# Nanobody variants against a death-on-curing family toxin

The target is a death-on-curing family toxin from a type II toxin-antitoxin system of Actinomycetes, or possibly one domain of it. The site is a helical surface bordered by loops, mixing hydrophobic side chains with glutamates.

Target sequence: MSSAAVIYLDASLIVEITTLTLRQNEQDDAVVRDYGLLESAAHRPRSSSFGVEHYPGLFDKAAALMQSLARNHVFVDGNKRAAWNCTATFLEVNGAPLIEPVDQDRAEAFVLDVATGSLGDIEDIATALRTFHAAG

Starting nanobody, 119 residues: EVQLVESGGGVVQPGGSLRLSCAASGFDFSDSMMSWVRQAPGKGPEWVSSIFNVLGLKMYADSVKGRFTISRDNSKNTLYLQMNSLRPEDTALYYCAKDVNEGQPFDRSSQGTLVTVSS

This is the structural model for those sequences.
Amino acid sequence: MSSAAVIYLDASLIVEITTLTLRQNEQDDAVVRDYGLLESAAHRPRSSSFGVEHYPGLFDKAAALMQSLARNHVFVDGNKRAAWNCTATFLEVNGAPLIEPVDQDRAEAFVLDVATGSLGDIEDIATALRTFHAAG
Amino acid sequence: EVQLVESGGGVVQPGGSLRLSCAASGFDFSDSMMSWVRQAPGKGPEWVSSIFNVLGLKMYADSVKGRFTISRDNSKNTLYLQMNSLRPEDTALYYCAKDVNEGQPFDRSSQGTLVTVSS
């Protein structure tokens, strides 16, 4: 019986992913503005109260990560791109990769909607993420 | 049909190095996550390393971190594993896998390449 546990991104991996993201555009390494918010974003997907997970589904966890990184200004620069790439990484390492090639304009619009709160509910963010995963 | 052919295994002394190759065909290699898995005699499969599509991110099992390096050449549809500072416990049949990560079910469809580390 497989008992595959979810693989979570820790704070150091989130910084590494963000640094790789910025370097694609020839920018310097990621600069963390608020380490507390970084740790909070890393933890949120596995958070629970009284033994009950707040985000039990894989895409609920991905949405929580996306929302935290897109909205909370963890980094000096690159927060929206970090949100996208960390979420894409989280899904890929857990066997639910986003479909290639990604429509960059659509992805940017989606992340902006999350960042501004236009798409604010975890369920709605998770539903949108599933559309980037499912090919048909 | 997905086909994966491993090579580069052999017998080496502890502390030695080997470079494994995995020639891939029958799928879009550049869009796929690729992994190395090993199976020691009498044991179940053990995930070793993966290279992901997103940003070319690489992950390693704790037992091999700092000693093994995964890489890929998309122009040759080839996956590599550079193994340095080899130890007797690295002795295993090594094989590559498409879209299999740590903790996911694996159904081996290739012969693999044998690595033996012994004095």

Numbering is sequential along each chain. Structures and outcomes here are model predictions, so experiments might show something different.

## Trial 1: N53K and N101L

The predicted call on N53K with N101L is no real change in binding, so the start remains the working design. Lys53 keeps the backbone hydrogen bond to target Glu92 and trades a bond to target Glu100 for one to the target's Leu98 backbone. Leu101 loses a hydrogen bond to the target's Val93 backbone but packs more broadly.

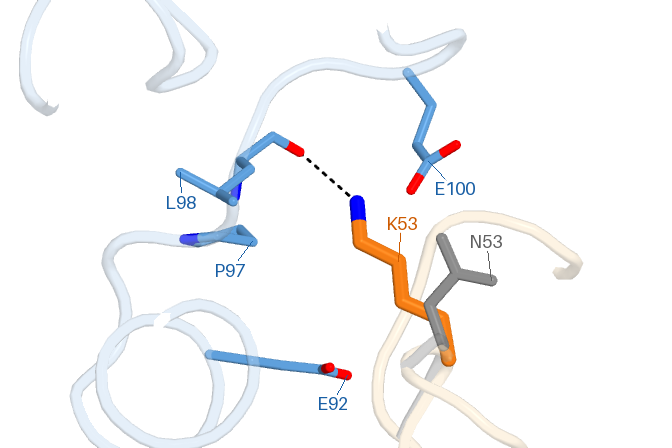
N53K beside target Glu92, Pro97, Leu98 and Glu100, with the old side chain gray, the new one orange and target residues blue. Only one of the repeated predictions is pictured each time, with dashes for its possible hydrogen bonds; the text goes by what most predictions agree on, which may be fewer bonds.

## Trial 2: N101I

Taken on its own, N101I appears to disfavor binding in the model. Asn101 touches target Val93 and hydrogen-bonds to its backbone, which an isoleucine side chain cannot do. The variant has no reliable pose, and since leucine also lacks that bond, isoleucine's branching near the backbone may matter too.

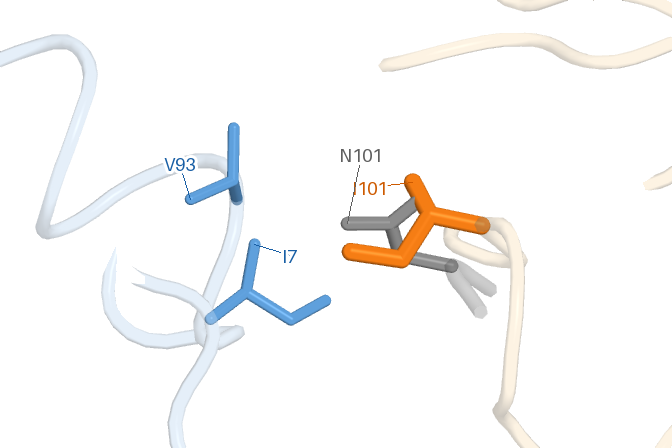
N101I with target Ile7 and Val93.

## Trial 3: L55Q and G103E

In the L55Q and G103E variant, predicted binding is weaker than in the working design. Leu55 lies against target Ile17, Leu20, Gln24 and Asn85, while Gly103 only grazes target Ala4. Polar glutamine may suit that partly hydrophobic patch poorly, but the variant cannot be placed with confidence.

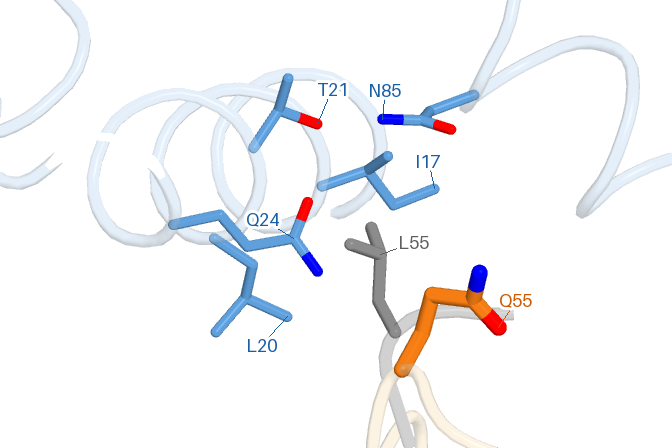
L55Q laid onto the earlier design's pose, with target Ile17, Leu20, Gln24 and Asn85.

## Trial 4: L55H and E102I

Carrying L55H and E102I, the binder is predicted to underperform the working design. Another polar residue replaces Leu55, and Glu102, which rests on target Ile7, changes too. No dependable pose emerges. Losing the leucine is the common thread with trial 3, though neither trial isolates it.

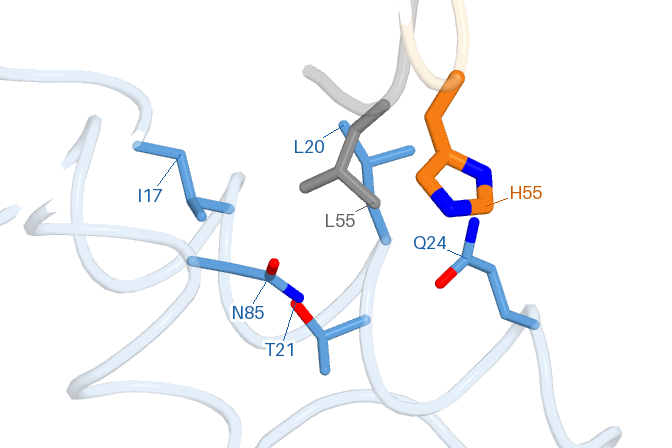
L55H laid onto the earlier design's pose, with target Ile17, Leu20, Gln24 and Asn85.

## Trial 5: M59F

Following M59F, the target is expected to be bound less well. Flexible Met59 leans on target Val93, and a rigid ring may be harder to accommodate, though the variant's placement is too uncertain to tell.

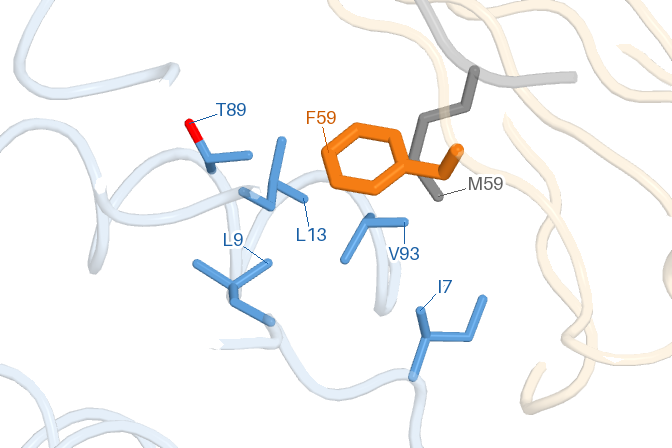
M59F with target Ile7, Leu9, Leu13, Thr89 and Val93.

## Trial 6: N53K

Following N53K, the modelled complex is more stable, and this becomes the working design. Lys53 gives up the hydrogen bond to target Glu100, keeps its backbone bond to target Glu92 and now packs against that glutamate. A long, positive side chain plausibly suits these acidic neighbours. By inference, N101L offsets this gain in trial 1.

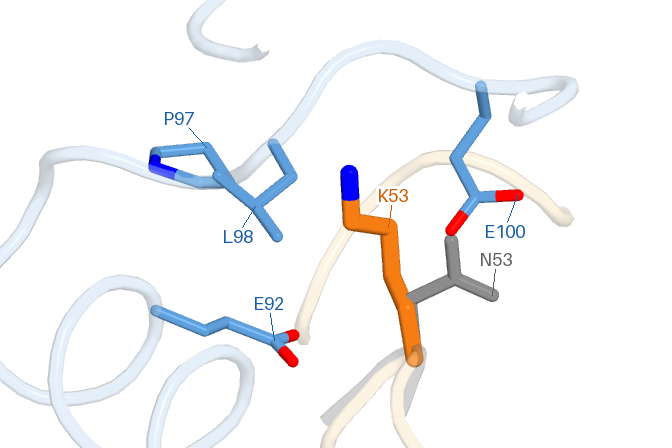
N53K with target Glu92, Pro97, Leu98 and Glu100.

## Trial 7: F52W

The predicted call on F52W is sharply reduced binding. Phe52 sits against target Glu92 and Val93, and with tryptophan no convincing pose is found. The larger indole probably does not fit against this helix.

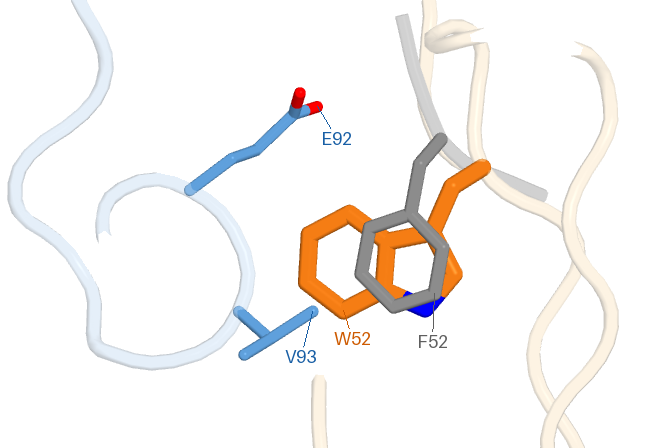
F52W with target Glu92 and Val93.

## Trial 8: S32Y and F52L

Taken together, S32Y and F52L appear to favor binding strongly in the model, and both are carried forward. Leu52 keeps the contacts with target Glu92 and Val93 and adds target Thr89. Binder Asn101 picks up target Ile7 while losing its bond to the target's Val93 backbone, and Lys53 stops packing on target Glu92.

The smaller leucine may seat better on the helix. Neither serine nor tyrosine at position 32 makes a lasting contact here, but the paired change leaves the credit undivided.

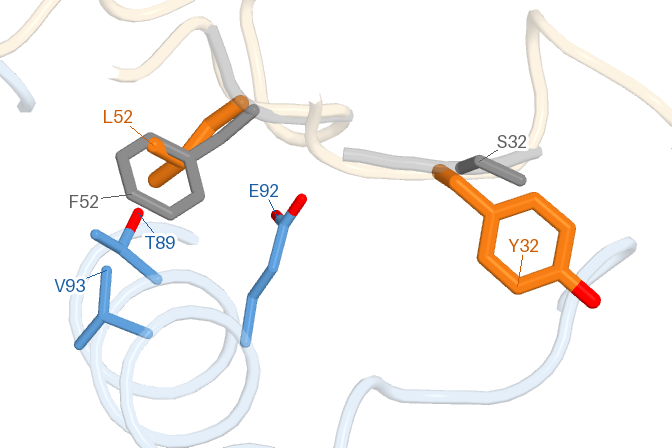
F52L and S32Y with target Thr89, Glu92 and Val93.

## Trial 9: D28N, D31S and K53N

In the D28N, D31S and K53N variant, predicted binding is stronger, making it the working design. Neither aspartate holds a steady contact, whereas Asn28 and Ser31 both hydrogen-bond to the target's Glu100 backbone, and Ser31 touches target Ile99. Asn53 exchanges lysine's bond to the target's Leu98 backbone for one to target Glu100.

Tyr32 now settles on target Pro97 and Ile99, and the Met33 backbone bonds to target Glu92, although Leu57 leaves target Leu13 and Glu16. Removing two negative charges may let the binder approach the loop bearing target Glu100, and perhaps makes the lysine dispensable.

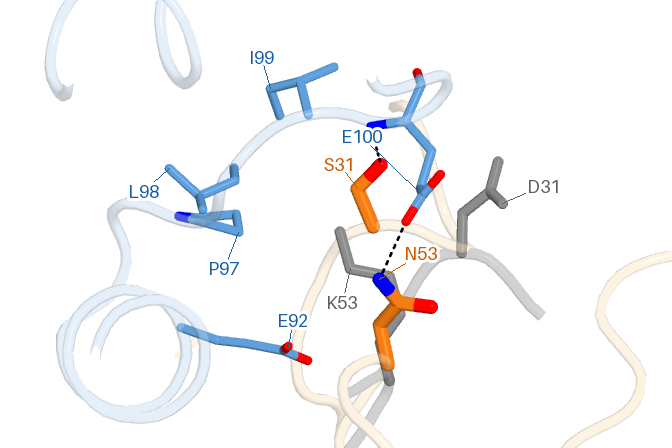
K53N and D31S with target Glu92, Pro97, Leu98, Ile99 and Glu100.

## Trial 10: L52F, V54M and Q104H

Carrying L52F, V54M and Q104H, the binder falls far short of the working design in predicted binding. Phe52 retains leucine's contacts and adds target Thr89, while Met54, like valine, meets target Asn85, Ala88 and Glu92. His104 loses glutamine's contact with target Ile7 and merely brushes target Ala4. These modest differences do not explain so large a drop.

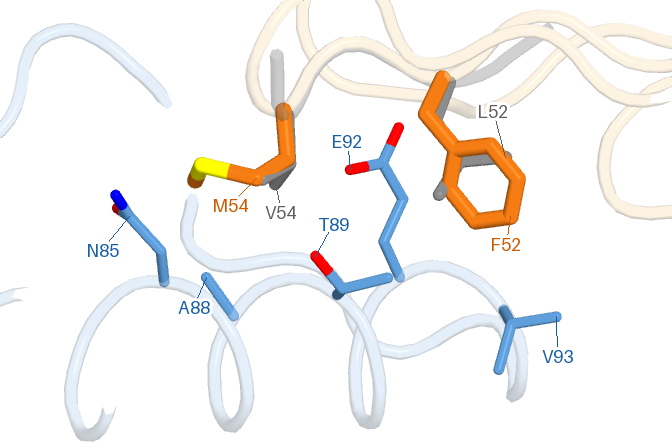
V54M and L52F with target Asn85, Ala88, Thr89, Glu92 and Val93.

## Trial 11: M33Y, V54I and D107M

Following M33Y, V54I and D107M, the target is expected to be bound far less well. Met33 and Val54 both bond through their backbones to target Glu92, whereas Asp107 has no regular partner on the target. Added bulk could disturb those close approaches, but there is no trustworthy pose to check.

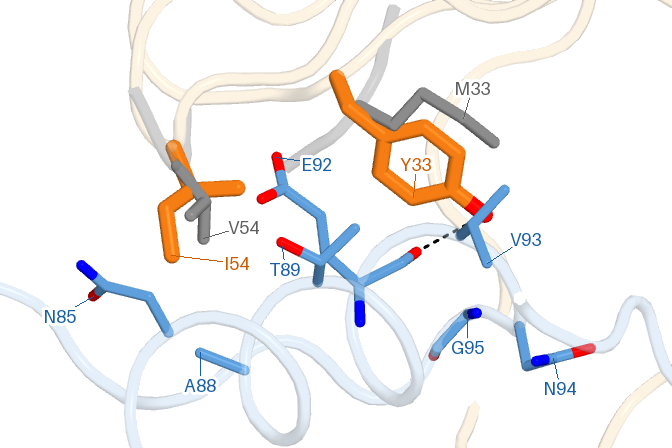
V54I and M33Y with target residues including Asn85, Ala88, Glu92 and Val93.

## Trial 12: S31N and V54L

Following S31N and V54L, the modelled complex is much less stable. Leu54 adds target Thr89, and Leu57 regains target Leu13 and Glu16. However, Asn28, Asn31 and Tyr32 lose their hold on the target's Pro97 to Glu100 loop. Either larger side chain might lever the binder away from it.

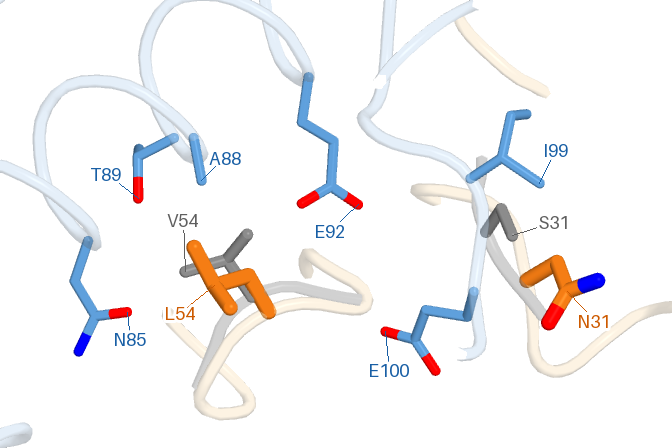
V54L and S31N with target Asn85, Ala88, Thr89, Glu92, Ile99 and Glu100.

## Trial 13: S31D and Y32S

The predicted call on S31D with Y32S is greatly reduced binding. Both positions let go of the target loop and the pose shifts, costing the Asn28 and Met33 hydrogen bonds as well. Aspartate may be repelled by target Glu100, and serine offers little to replace a ring lying on target Pro97 and Ile99.

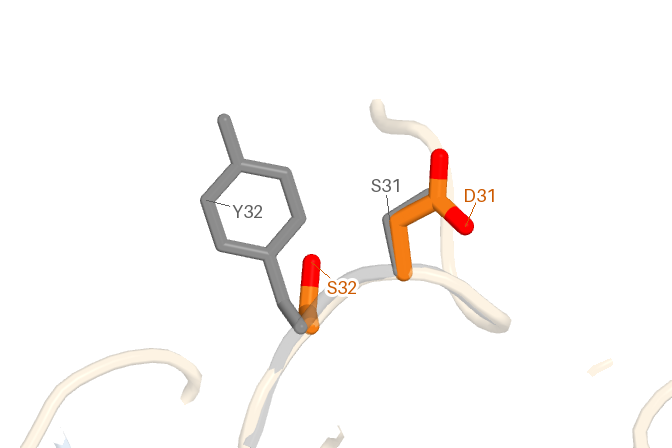
S31D and Y32S, with the old binder laid onto the new pose and no target residue close enough to draw.

## Trial 14: N28V, P105L and D107G

As a set, N28V, P105L and D107G appear to disfavor binding in the model. Val28 touches target Ile99 but cannot make asparagine's bond to the target's Glu100 backbone. Leu105 loses proline's contact with target Ser2, Gln104 leaves target Ile7, and position 107 stays unengaged. The new packing apparently does not repay these losses.

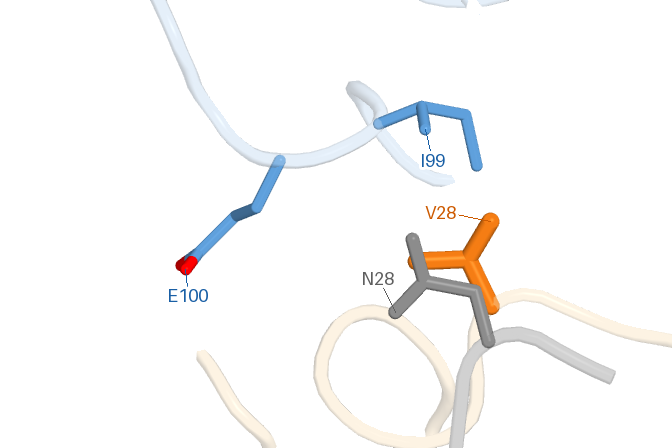
N28V with target Ile99 and Glu100.

## Trial 15: S31W and Q104L

In the S31W and Q104L variant, predicted binding is far weaker. Trp31 rests against target Glu100, but the bonds from binder positions 28 and 31 to its backbone disappear, suggesting that the ring is too bulky. Leu104 also gives up target Ile7 and only skims target Val93.

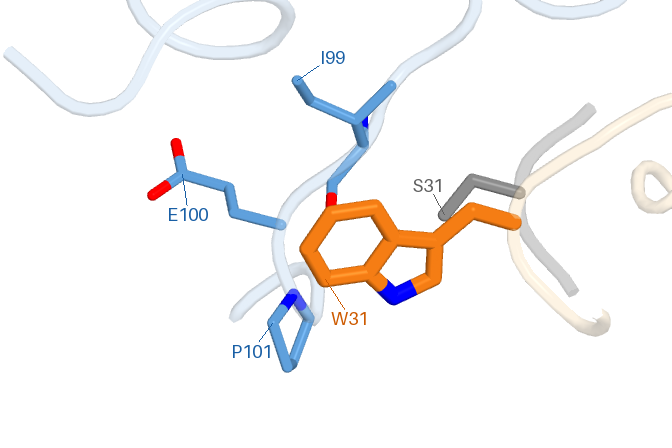
S31W with target Ile99, Glu100 and Pro101.

## Trial 16: Y32S, M33A and N53S

Carrying Y32S, M33A and N53S, the binder is predicted to underperform the working design by a wide margin. Ser32 loses the tyrosine's packing, Ala33 keeps only a packing contact with target Glu92, and Ser53 bonds to that residue instead of target Glu100. The pose shifts, bringing binder Leu57 and Met59 into contact while Asn28 and Ser31 detach. The shorter side chains seem unable to hold the target loop.

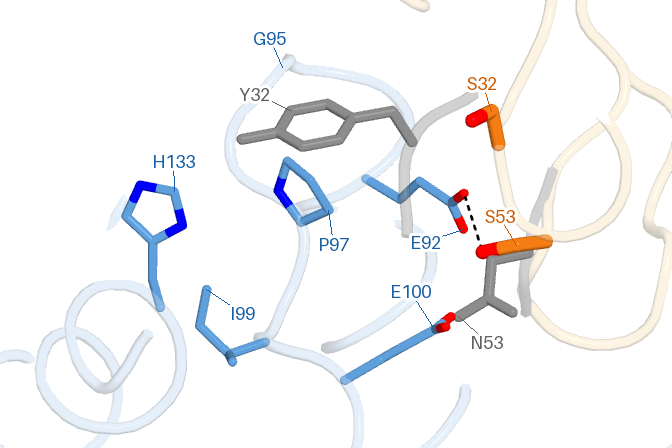
N53S and Y32S with target Glu92, Gly95, Pro97, Ile99, Glu100 and His133.

## Trial 17: M33R, V54L and N101P

Following M33R, V54L and N101P, the computed complex is far less stable, with no well-defined pose. Arginine puts a charge where Met33 meets target Glu92 and Val93, leucine adds bulk near target Ala88, and proline constrains the loop facing target Ile7. Any of these could contribute.

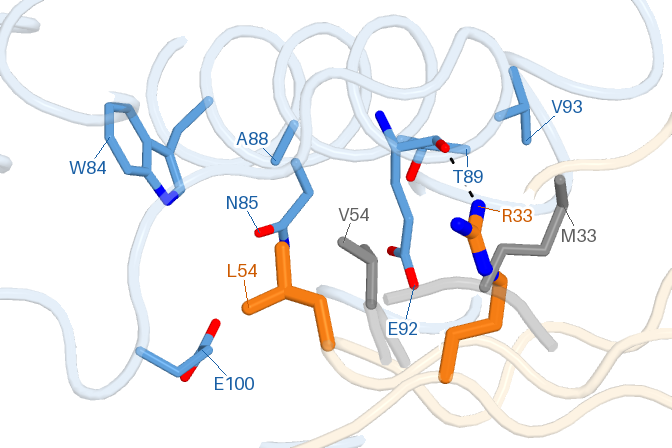
V54L and M33R with target residues including Asn85, Ala88, Glu92 and Val93.

## The design with D28N, D31S, S32Y and F52L

The best design comes from trial 9, with position 53 back at asparagine. It is predicted to bind far better than the start, through a confidently modelled interface.

Final sequence: EVQLVESGGGVVQPGGSLRLSCAASGFNFSSYMMSWVRQAPGKGPEWVSSILNVLGLKMYADSVKGRFTISRDNSKNTLYLQMNSLRPEDTALYYCAKDVNEGQPFDRSSQGTLVTVSS

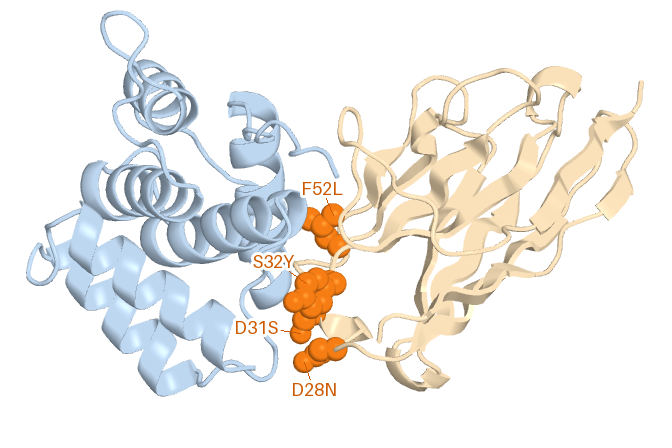
The whole final complex, target pale blue and binder pale orange, with side chains that differ from the start as orange spheres.

## What this target wants from a binder

The predictions favor a close fit around target Glu92, which hydrogen-bonds to the backbones of binder Met33, Asn53 and Val54. Moderately sized aliphatic side chains do the packing: Met33 and Leu52 on target Val93, Val54 on target Ala88, and Leu55 on target Ile17 and Leu20. Position 53 takes asparagine or lysine, depending on context.

Along the target's Pro97 to Glu100 loop, they favor neutral hydrogen-bonding residues, Asn28 and a small Ser31, with the Tyr32 ring alongside. Binder Asn101, Gln104 and Pro105 add contacts near the target's N-terminus.

The predictions disfavor tryptophan at binder position 52, phenylalanine at 59 and isoleucine at 101, each tested alone. Combined mutations also argue, less directly, against acidic or larger residues at 31, serine at 32, replacing Met33, enlarging Val54 and putting polar residues at 55.